Scientist: The target is an archaeal Roadblock/LAMTOR2 domain-containing protein: MLTRLLSNIDGVKACLLSREGEIVGGYGDGNITLFHQAMKMASDLKFGTVEEMWFEGNLTTVVATIRGGSSLWLTSDVLPVGRLSHEARSLRPIIEDLIEV

The starting nanobody, numbered sequentially, is: QVQLVESGGGLVQAGGSLRLSCAASGSTSGINAMGWYRQAPGKQRELVAAISSDGRTNYGDFVKGRFTISRGNAKNTVYLQMNSLSVEDTAVYYCAAIKVVRRGVSSFYWGQGTQVTVSS

Predicted starting complex, target first:
């Protein structure tokens, strides 16, 4: 069920679910180290809670926090960041229902 | 989108000094913090220094007063003055910036990095 949800999303080059620093589902390549470094930078500068992180460049990545210490990664070389953000927000409640303890 | 360009890296003798510069360009409105990280071979990227838009600074423990981060006259440029350099300071130094898009949502940017090599 989770595998079907995280597969072959149109325009999305990578879609990854991570939990406690490990990839637990999805497809494509992700840079989990970059996410951890960005979260550390936000903490180092006392930015407060960050629910979504945007990484823009040749590839665009949106990282959304998921309940229980998980994160959802979406990467695209064709979709704008706003579209990826919308997709992540749409997936979050569905994923959170599926990873219930 | 924000572009970060580092300059000032190079080869320096132990005990010497270097000044790194980073300029942000593009859609820079909303940049709330800028700083420097470094990565030596085989090690994880670590905080060197950061400065927020309200002037708060944070330094890595290894800095021990040797480095100073400062902001240029425009808010989109930061400098890292590095004094008393040792071989352990050899690394690629990366500029970083955080831009607040809206509450709970931030954009993160990294530069390409500039090599600092300290020879004994």
């Amino acid at each position: 069920m989770l595998t079907r949800l995280l597969s072959n999303i149109d325009g999305v080059k990578a879609c990854l679910l991570s939990r406690e620093g490990e990839i637990v589902g999805g497809y494509g390549d992700g840079n989990i180290t970059l996410f951890h470094q960005a979260m550390k930078m936000a903490s180092d500068l006392k930015f407060g809670t960050v629910e979504e992180m945007w990484f823009e460049g040749n590839l665009t990545t949106v990282v959304a926090t998921i309940r229980g210490g998980s994160s959802l990664w979406l990467t695209s070389d064709v979709l704008p960041v706003g579209r990826l953000s919308h997709e992540a927000r749409s997936l979050r409640p569905i994923i959170e229902d599926l990873i219930e303890v | 989108q924000v572009q970060l360009v580092e300059s000032g890296g190079g080869l320096v003798q132990a005990g010497g000094s270097l000044r790194l510069s980073c300029a942000a360009s593009g859609s820079t409105s909303g940049i709330n913090a800028m700083g420097w990280y470094r990565q030596a071979p085989g090690k994880q990227r670590e905080l060197v220094a950061a400065i927020s838009s309200d002037g708060r600074t944070n330094y890595g423990d290894f800095v021990k007063g040797r480095f100073t981060i400062s902001r240029g006259n425009a808010k989109n440029t930061v400098y890292l003055q590095m004094n008393s350099l040792s071989v352990e300071d050899t690394a690629v130094y990366y500029c970083a910036a955080i831009k607040v898009v809206r509450r709970g949502v931030s954009s993160f940017y990294w530069g390409q990095g500039t090599q600092v090599t300290v020879s004994s």

All structures and binding outcomes here are predicted, not measured.

The binder's Ser106, in CDR3, makes backbone hydrogen bonds with target Glu52 and Trp54. Is tyrosine in its place likely to hurt the interaction?

Colleague: No, it is predicted to help. Tyrosine keeps those bonds, lies against target Phe47, Val50 and Met53, and hydrogen-bonds to Phe47's backbone. Covering this hydrophobic patch probably explains the gain. This becomes the working design.

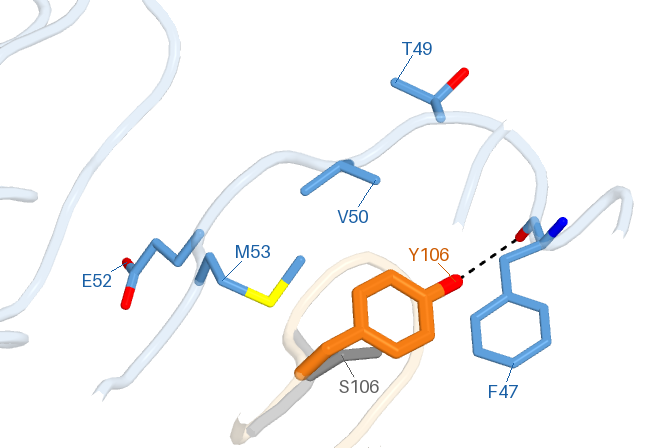
Tyrosine (orange) in place of Ser106 (gray), beside target Phe47, Val50 and Met53 (blue). The close-ups each come from a single predicted structure, whose polar contacts are dashed; a bond that most other predictions lack is treated as absent in the text.

Scientist: Take leucine in place of Ala33, proline in place of Ile98, alanine in place of Val101 and aspartate in place of Tyr109. On the target, Ala33 touches Phe47; Ile98 touches Met41, Ala42 and Phe47; Val101 meets Trp54; and Tyr109 hydrogen-bonds to Glu56. Would you expect a looser hold?

Colleague: Yes, the predicted hold is far looser. Leucine adds target Leu45, but proline loses Met41 and Ala42, and aspartate loses Glu56, which may repel it. No single swap can be blamed.

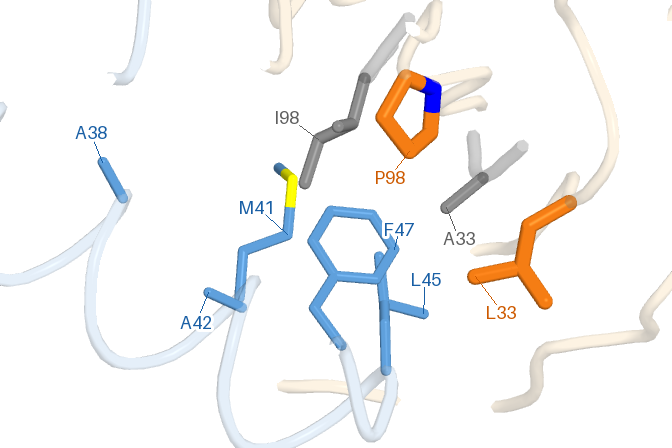
Proline in place of Ile98 and leucine in place of Ala33, near target Met41, Leu45 and Phe47.

Scientist: Binder Arg56, in CDR2, grazes target Leu45 and Lys46. Does asparagine in its place strengthen binding?

Colleague: No, predicted binding stays roughly where it was. Asparagine makes no lasting contact, and there was probably little to lose. Arg56 stays.

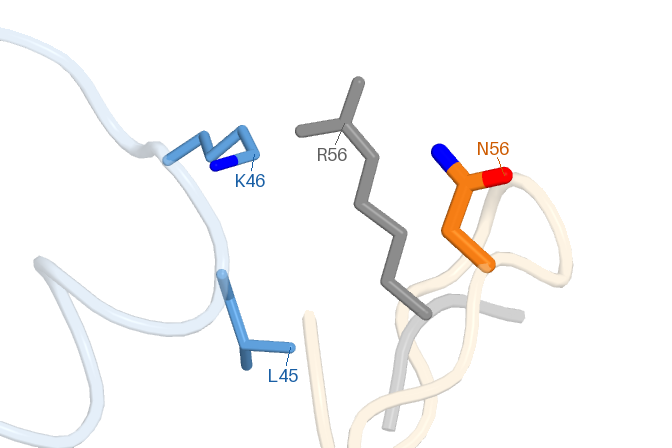
Asparagine in place of Arg56, with target Leu45 and Lys46.

Scientist: Is tryptophan in place of Ile51, a CDR2 residue that just brushes target Leu45, likely to hurt?

Colleague: No, the modelled interaction stays about the same. Even this large ring hardly reaches Leu45, so the swap is dropped.

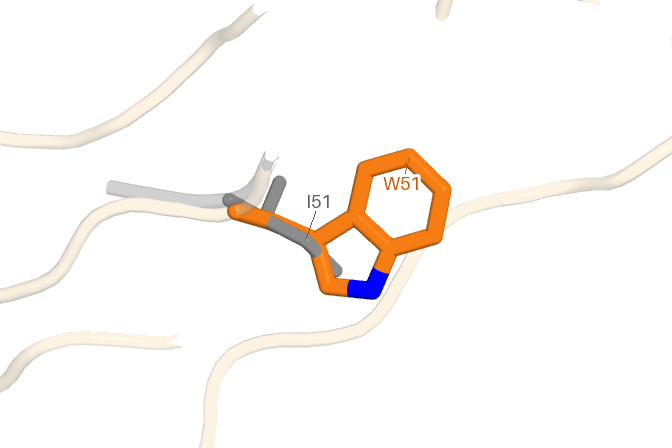
Tryptophan in place of Ile51, with no target residue near enough to draw.

Scientist: Binder Val105, in CDR3, rests on target Glu52 and Trp54. Would you expect leucine there to loosen the hold?

Colleague: Yes, it loosens in the prediction. Leucine touches the same residues, so the contacts don't explain the loss.

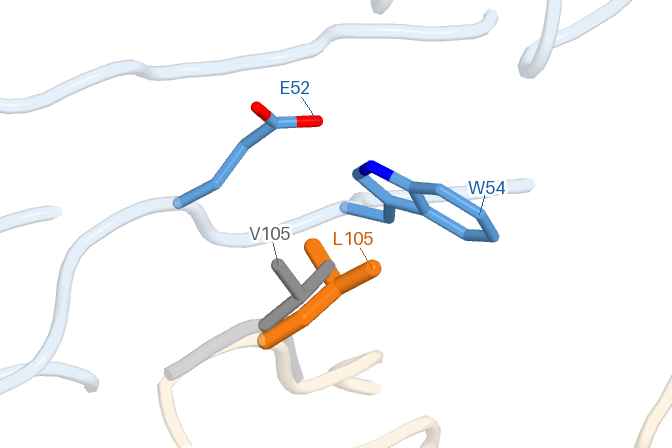
Leucine in place of Val105, beside target Glu52 and Trp54.

Scientist: Does methionine in place of Ile51, on the fringe of target Leu45, strengthen the hold?

Colleague: No, computed binding hardly moves. The contact remains marginal, suggesting this position contributes little directly. Ile51 stays.

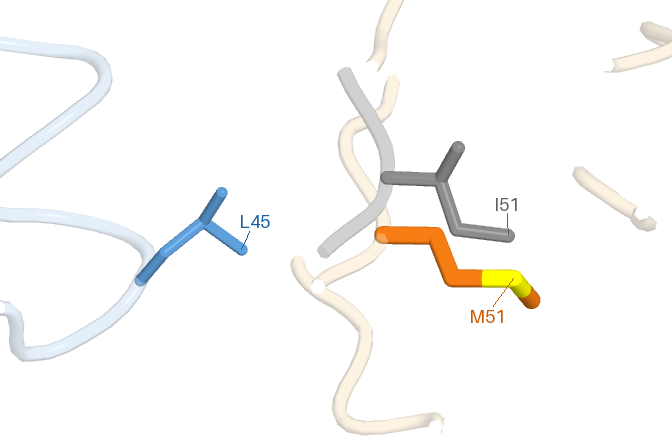
Methionine in place of Ile51, near target Leu45.

Scientist: Consider aspartate in place of Asn58, valine in place of both Ile98 and Tyr106, and alanine in place of Ser107. Asn58 hydrogen-bonds to target Asp44, Ile98 and Tyr106 flank target Phe47, and Ser107 skims target Trp54. Is this likely to hurt?

Colleague: Yes, it is predicted to hurt. The Asp44 bond goes, Val98 loses target Ala42, and Val106 loses target Phe47 and Val50. Reduced packing and neighboring negative charges could both contribute.

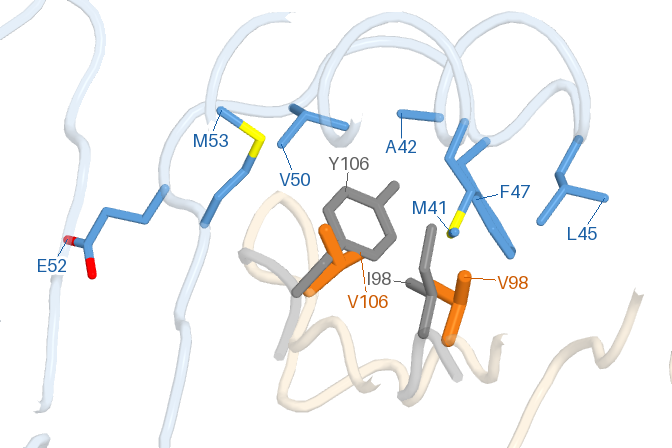
Valine in place of both Tyr106 and Ile98, near target Met41, Phe47 and Met53.

Scientist: Binder Tyr106 covers target Phe47, Val50 and Met53, bonding to Phe47's backbone. Would phenylalanine there loosen the hold?

Colleague: No, the expected hold is essentially unchanged. The ring still covers Phe47 and Val50, so the lost hydroxyl bond and Met53 contact seem dispensable here. The working design keeps tyrosine.

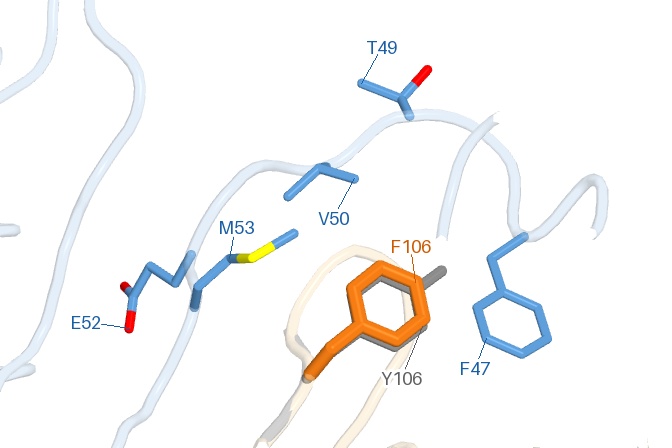
Phenylalanine in place of Tyr106, beside target Phe47, Val50 and Met53.

Scientist: Does arginine in place of Asn58, CDR2's hydrogen-bond partner for target Asp44, strengthen binding?

Colleague: No, predicted binding is similar, so Asn58 stays. Arginine lies against the like-charged target Lys46, while binder Tyr37 and Leu47 pick up Asp44, perhaps compensating.

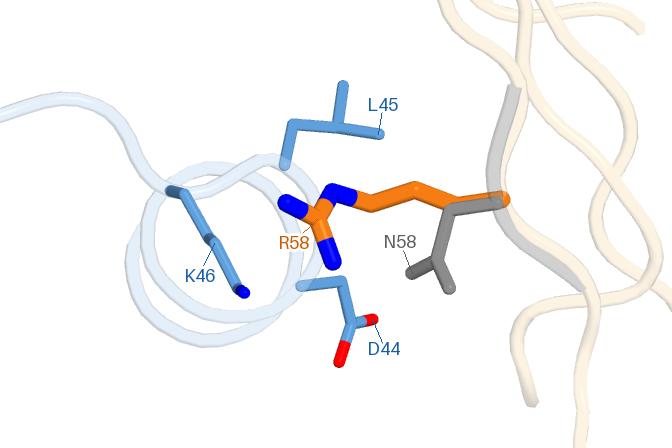
Arginine in place of Asn58 near target Asp44 and Lys46, with the old binder overlaid on the new pose.

Scientist: Now take alanine in place of Ile98, serine in place of Tyr106, leucine in place of Ser107 and histidine in place of Phe108. Ile98 and Tyr106 share target Phe47, Ser107 grazes target Trp54, and Phe108 nestles among target Leu34, Ala38, Met41, Met53 and Phe55. Is this design likely to suffer?

Colleague: Yes, predicted binding is far weaker. Leu107 gains target Trp54 and Glu56, but His108 loses target Leu34, Ala38 and Met41, and the side chains at 98 and 106 keep only Phe47. Their combined loss of hydrophobic packing is the likely cause.

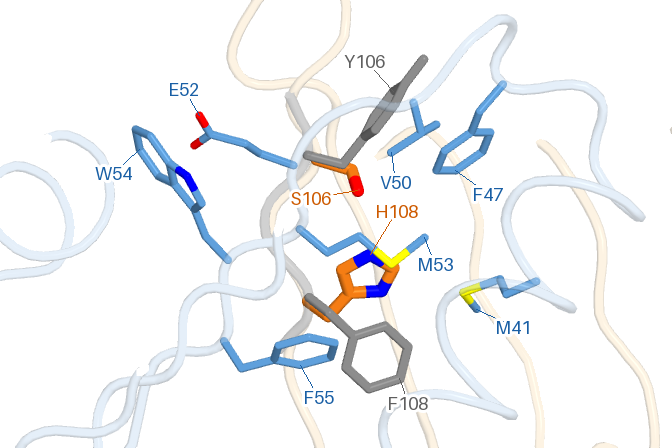
Histidine in place of Phe108 and serine in place of Tyr106, near target Met41, Phe47, Met53 and Phe55.

Scientist: Would you expect threonine in place of Tyr106, the ring covering target Phe47, Val50 and Met53, to loosen the hold?

Colleague: Yes, the modelled hold loosens. Threonine keeps the backbone bonds but leaves that patch, probably being too small and polar for it.

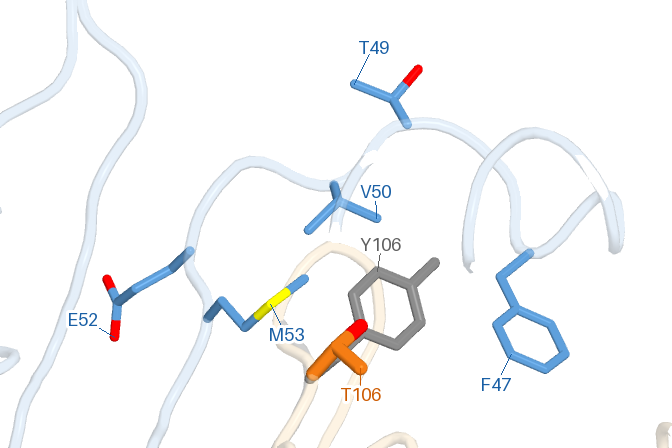
Threonine in place of Tyr106, with target Phe47, Val50 and Met53.

Scientist: Consider glycine in place of Asn32, tyrosine in place of Ser52, and valine in place of both Ile98 and Tyr106. Asn32, in CDR1, touches target Phe47, as do Ile98 and Tyr106, while Ser52, in CDR2, brushes target Leu45. Does this strengthen binding?

Colleague: Yes, predicted binding strengthens, making this the working design. Tyr52 spreads over target Met41, Asp44 and Leu45 and hydrogen-bonds to Asp44. Val106 covers target Phe47, Val50 and Met53, while Gly32 and Val98 lose contact area. Both valines appeared in a weaker design, so Tyr52 is a plausible contributor, but its effect isn't isolated.

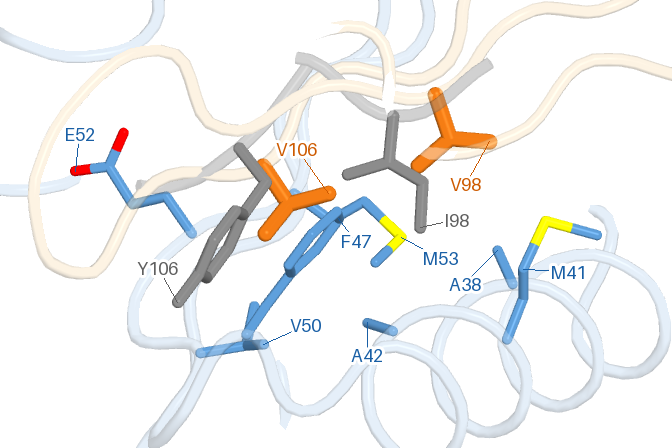
Valine in place of both Tyr106 and Ile98, near target Met41, Phe47, Val50 and Met53.

Scientist: Binder Val98 now touches only target Met41. Is tyrosine in its place likely to hurt?

Colleague: No, the computed interaction stays about the same. Tyrosine adds target Ala38, Ala42, Leu45 and Phe47, with hydrogen bonds to the helix backbone. The contacts don't explain why that brings no gain. Val98 stays.

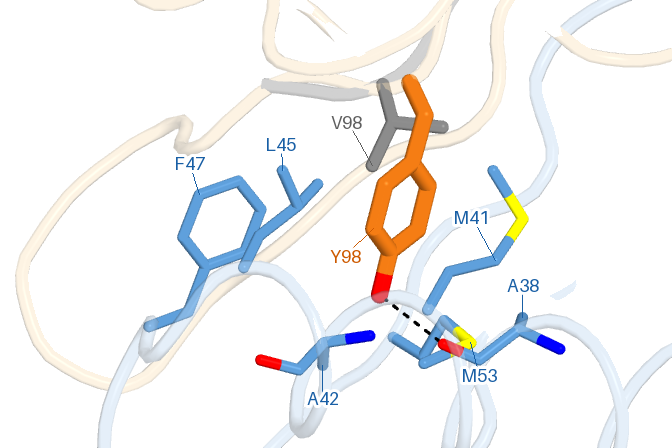
Tyrosine in place of Val98, among target Ala38, Met41, Ala42, Leu45 and Phe47.

Scientist: Would phenylalanine in place of Tyr109, which leans on target Glu56, loosen the hold?

Colleague: Yes, it is expected to loosen. That contact disappears, the binder shifts, and its Tyr52 loses target Asp44. The hydroxyl may help seat CDR3 beside the acidic Glu56.

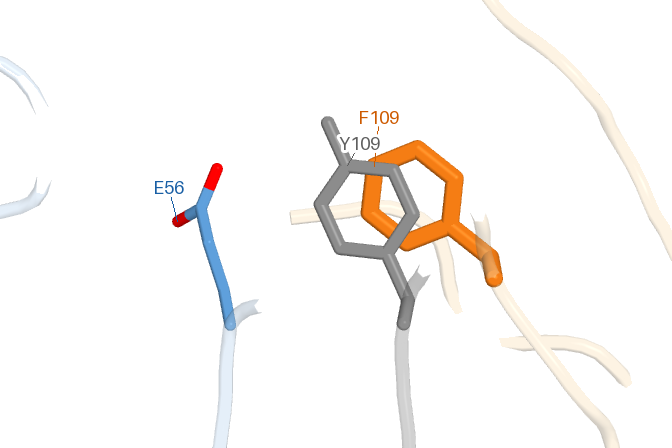
Phenylalanine in place of Tyr109, with target Glu56.

Scientist: Binder Gly104 pairs its backbone with target Glu51 and Glu52. Does tyrosine there strengthen binding?

Colleague: No, predicted binding gets weaker. The pairing survives and the ring reaches target Thr49 and Glu51, but binder Val106 loses target Val50, and binder Trp110 loses its backbone bond to target Glu56. Glycine may let the strand settle better.

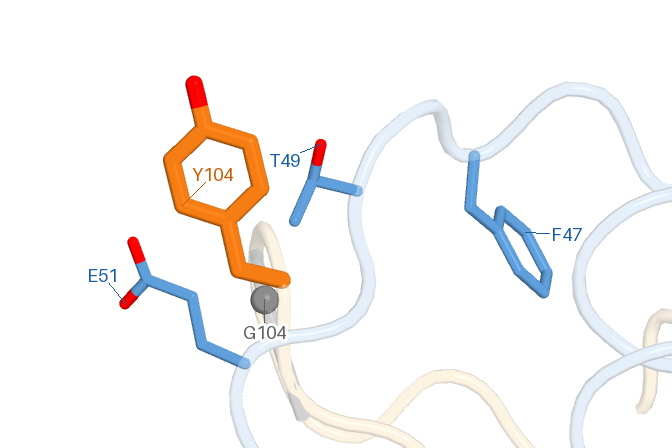
Tyrosine in place of Gly104, near target Phe47, Thr49 and Glu51.

Scientist: Is proline in place of Val100, a CDR3 residue resting on target Phe47, likely to hurt?

Colleague: No, it is predicted to help, and it joins the working design. Proline also rests on Phe47, so the contacts offer no explanation. It may stiffen the loop in a suitable shape.

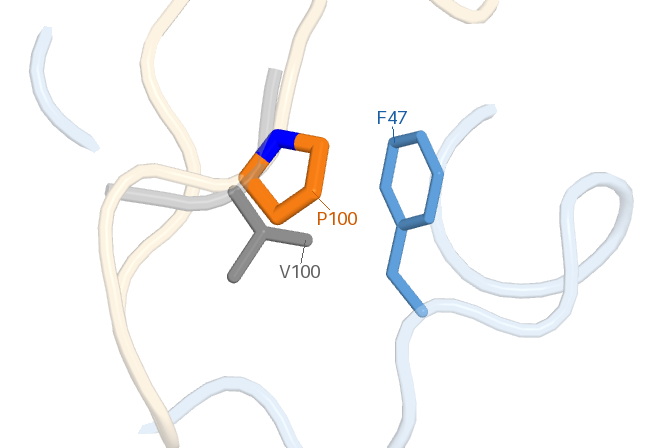
Proline in place of Val100, beside target Phe47.

Scientist: Binder Val106 covers target Phe47, Val50 and Met53. Would you expect tyrosine in its place to loosen the hold?

Colleague: Yes, the predicted hold loosens greatly. Tyrosine covers the same patch and bonds to Phe47's backbone, but binder Arg102 loses target Trp54, and binder Trp110 loses target Gly57 and its backbone bond to Glu56. Since tyrosine helped earlier, its bulk probably fits less well alongside the intervening swaps.

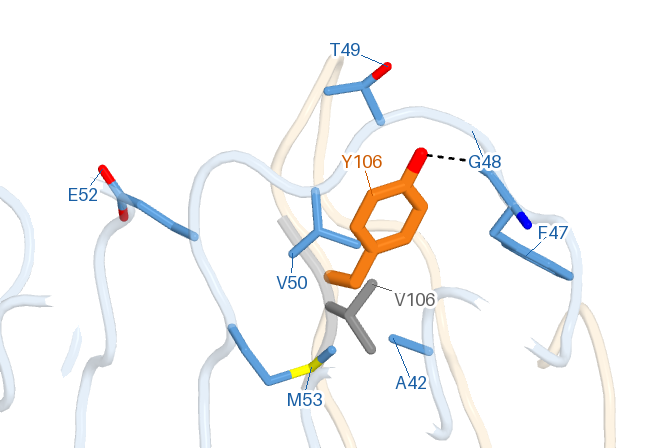
Tyrosine in place of Val106, beside target Phe47, Val50 and Met53.

Scientist: Which design is best overall?

Colleague: The working design, carrying Gly32, Tyr52, Val98, Pro100 and Val106. It is predicted to bind far better than the start, with a confidently modelled interface: QVQLVESGGGLVQAGGSLRLSCAASGSTSGIGAMGWYRQAPGKQRELVAAIYSDGRTNYGDFVKGRFTISRGNAKNTVYLQMNSLSVEDTAVYYCAAVKPVRRGVVSFYWGQGTQVTVSS

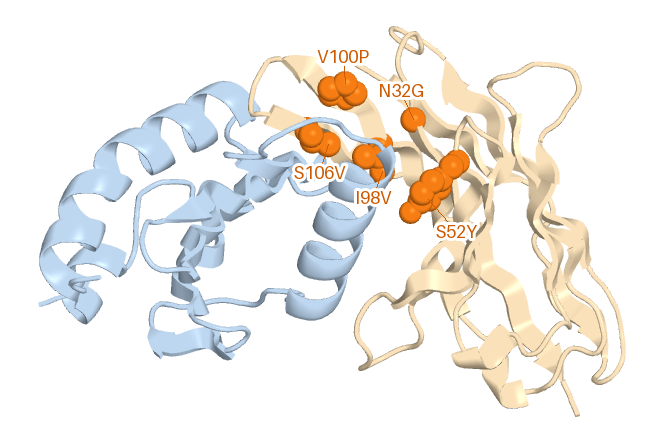
The final complex, with the target pale blue, the binder pale orange and the changed side chains as orange spheres.

Scientist: What does this target want from a binder?

Colleague: The predictions favor a strand, binder residues 104 to 110, whose backbone pairs with target Glu51, Glu52, Trp54 and Glu56. Along it, they prefer glycine at 104, valine at 105 and tyrosine at 109, with Phe108 and Trp110 against target Ala38 and Leu34 respectively. Position 106 suits a hydrophobic side chain covering target Phe47 and Val50, sized to its surroundings: valine in this design. Proline at 100 is favored beside Phe47, and binder Tyr52 plausibly helps on the target helix at Met41, Asp44 and Leu45.

They disfavor small polar residues at 106, extra bulk at 104 or 105, removing Tyr109's hydroxyl, and stripping several hydrophobic CDR3 contacts together. Added contacts alone don't ensure better predicted binding, and a swap that helps one design can hurt another.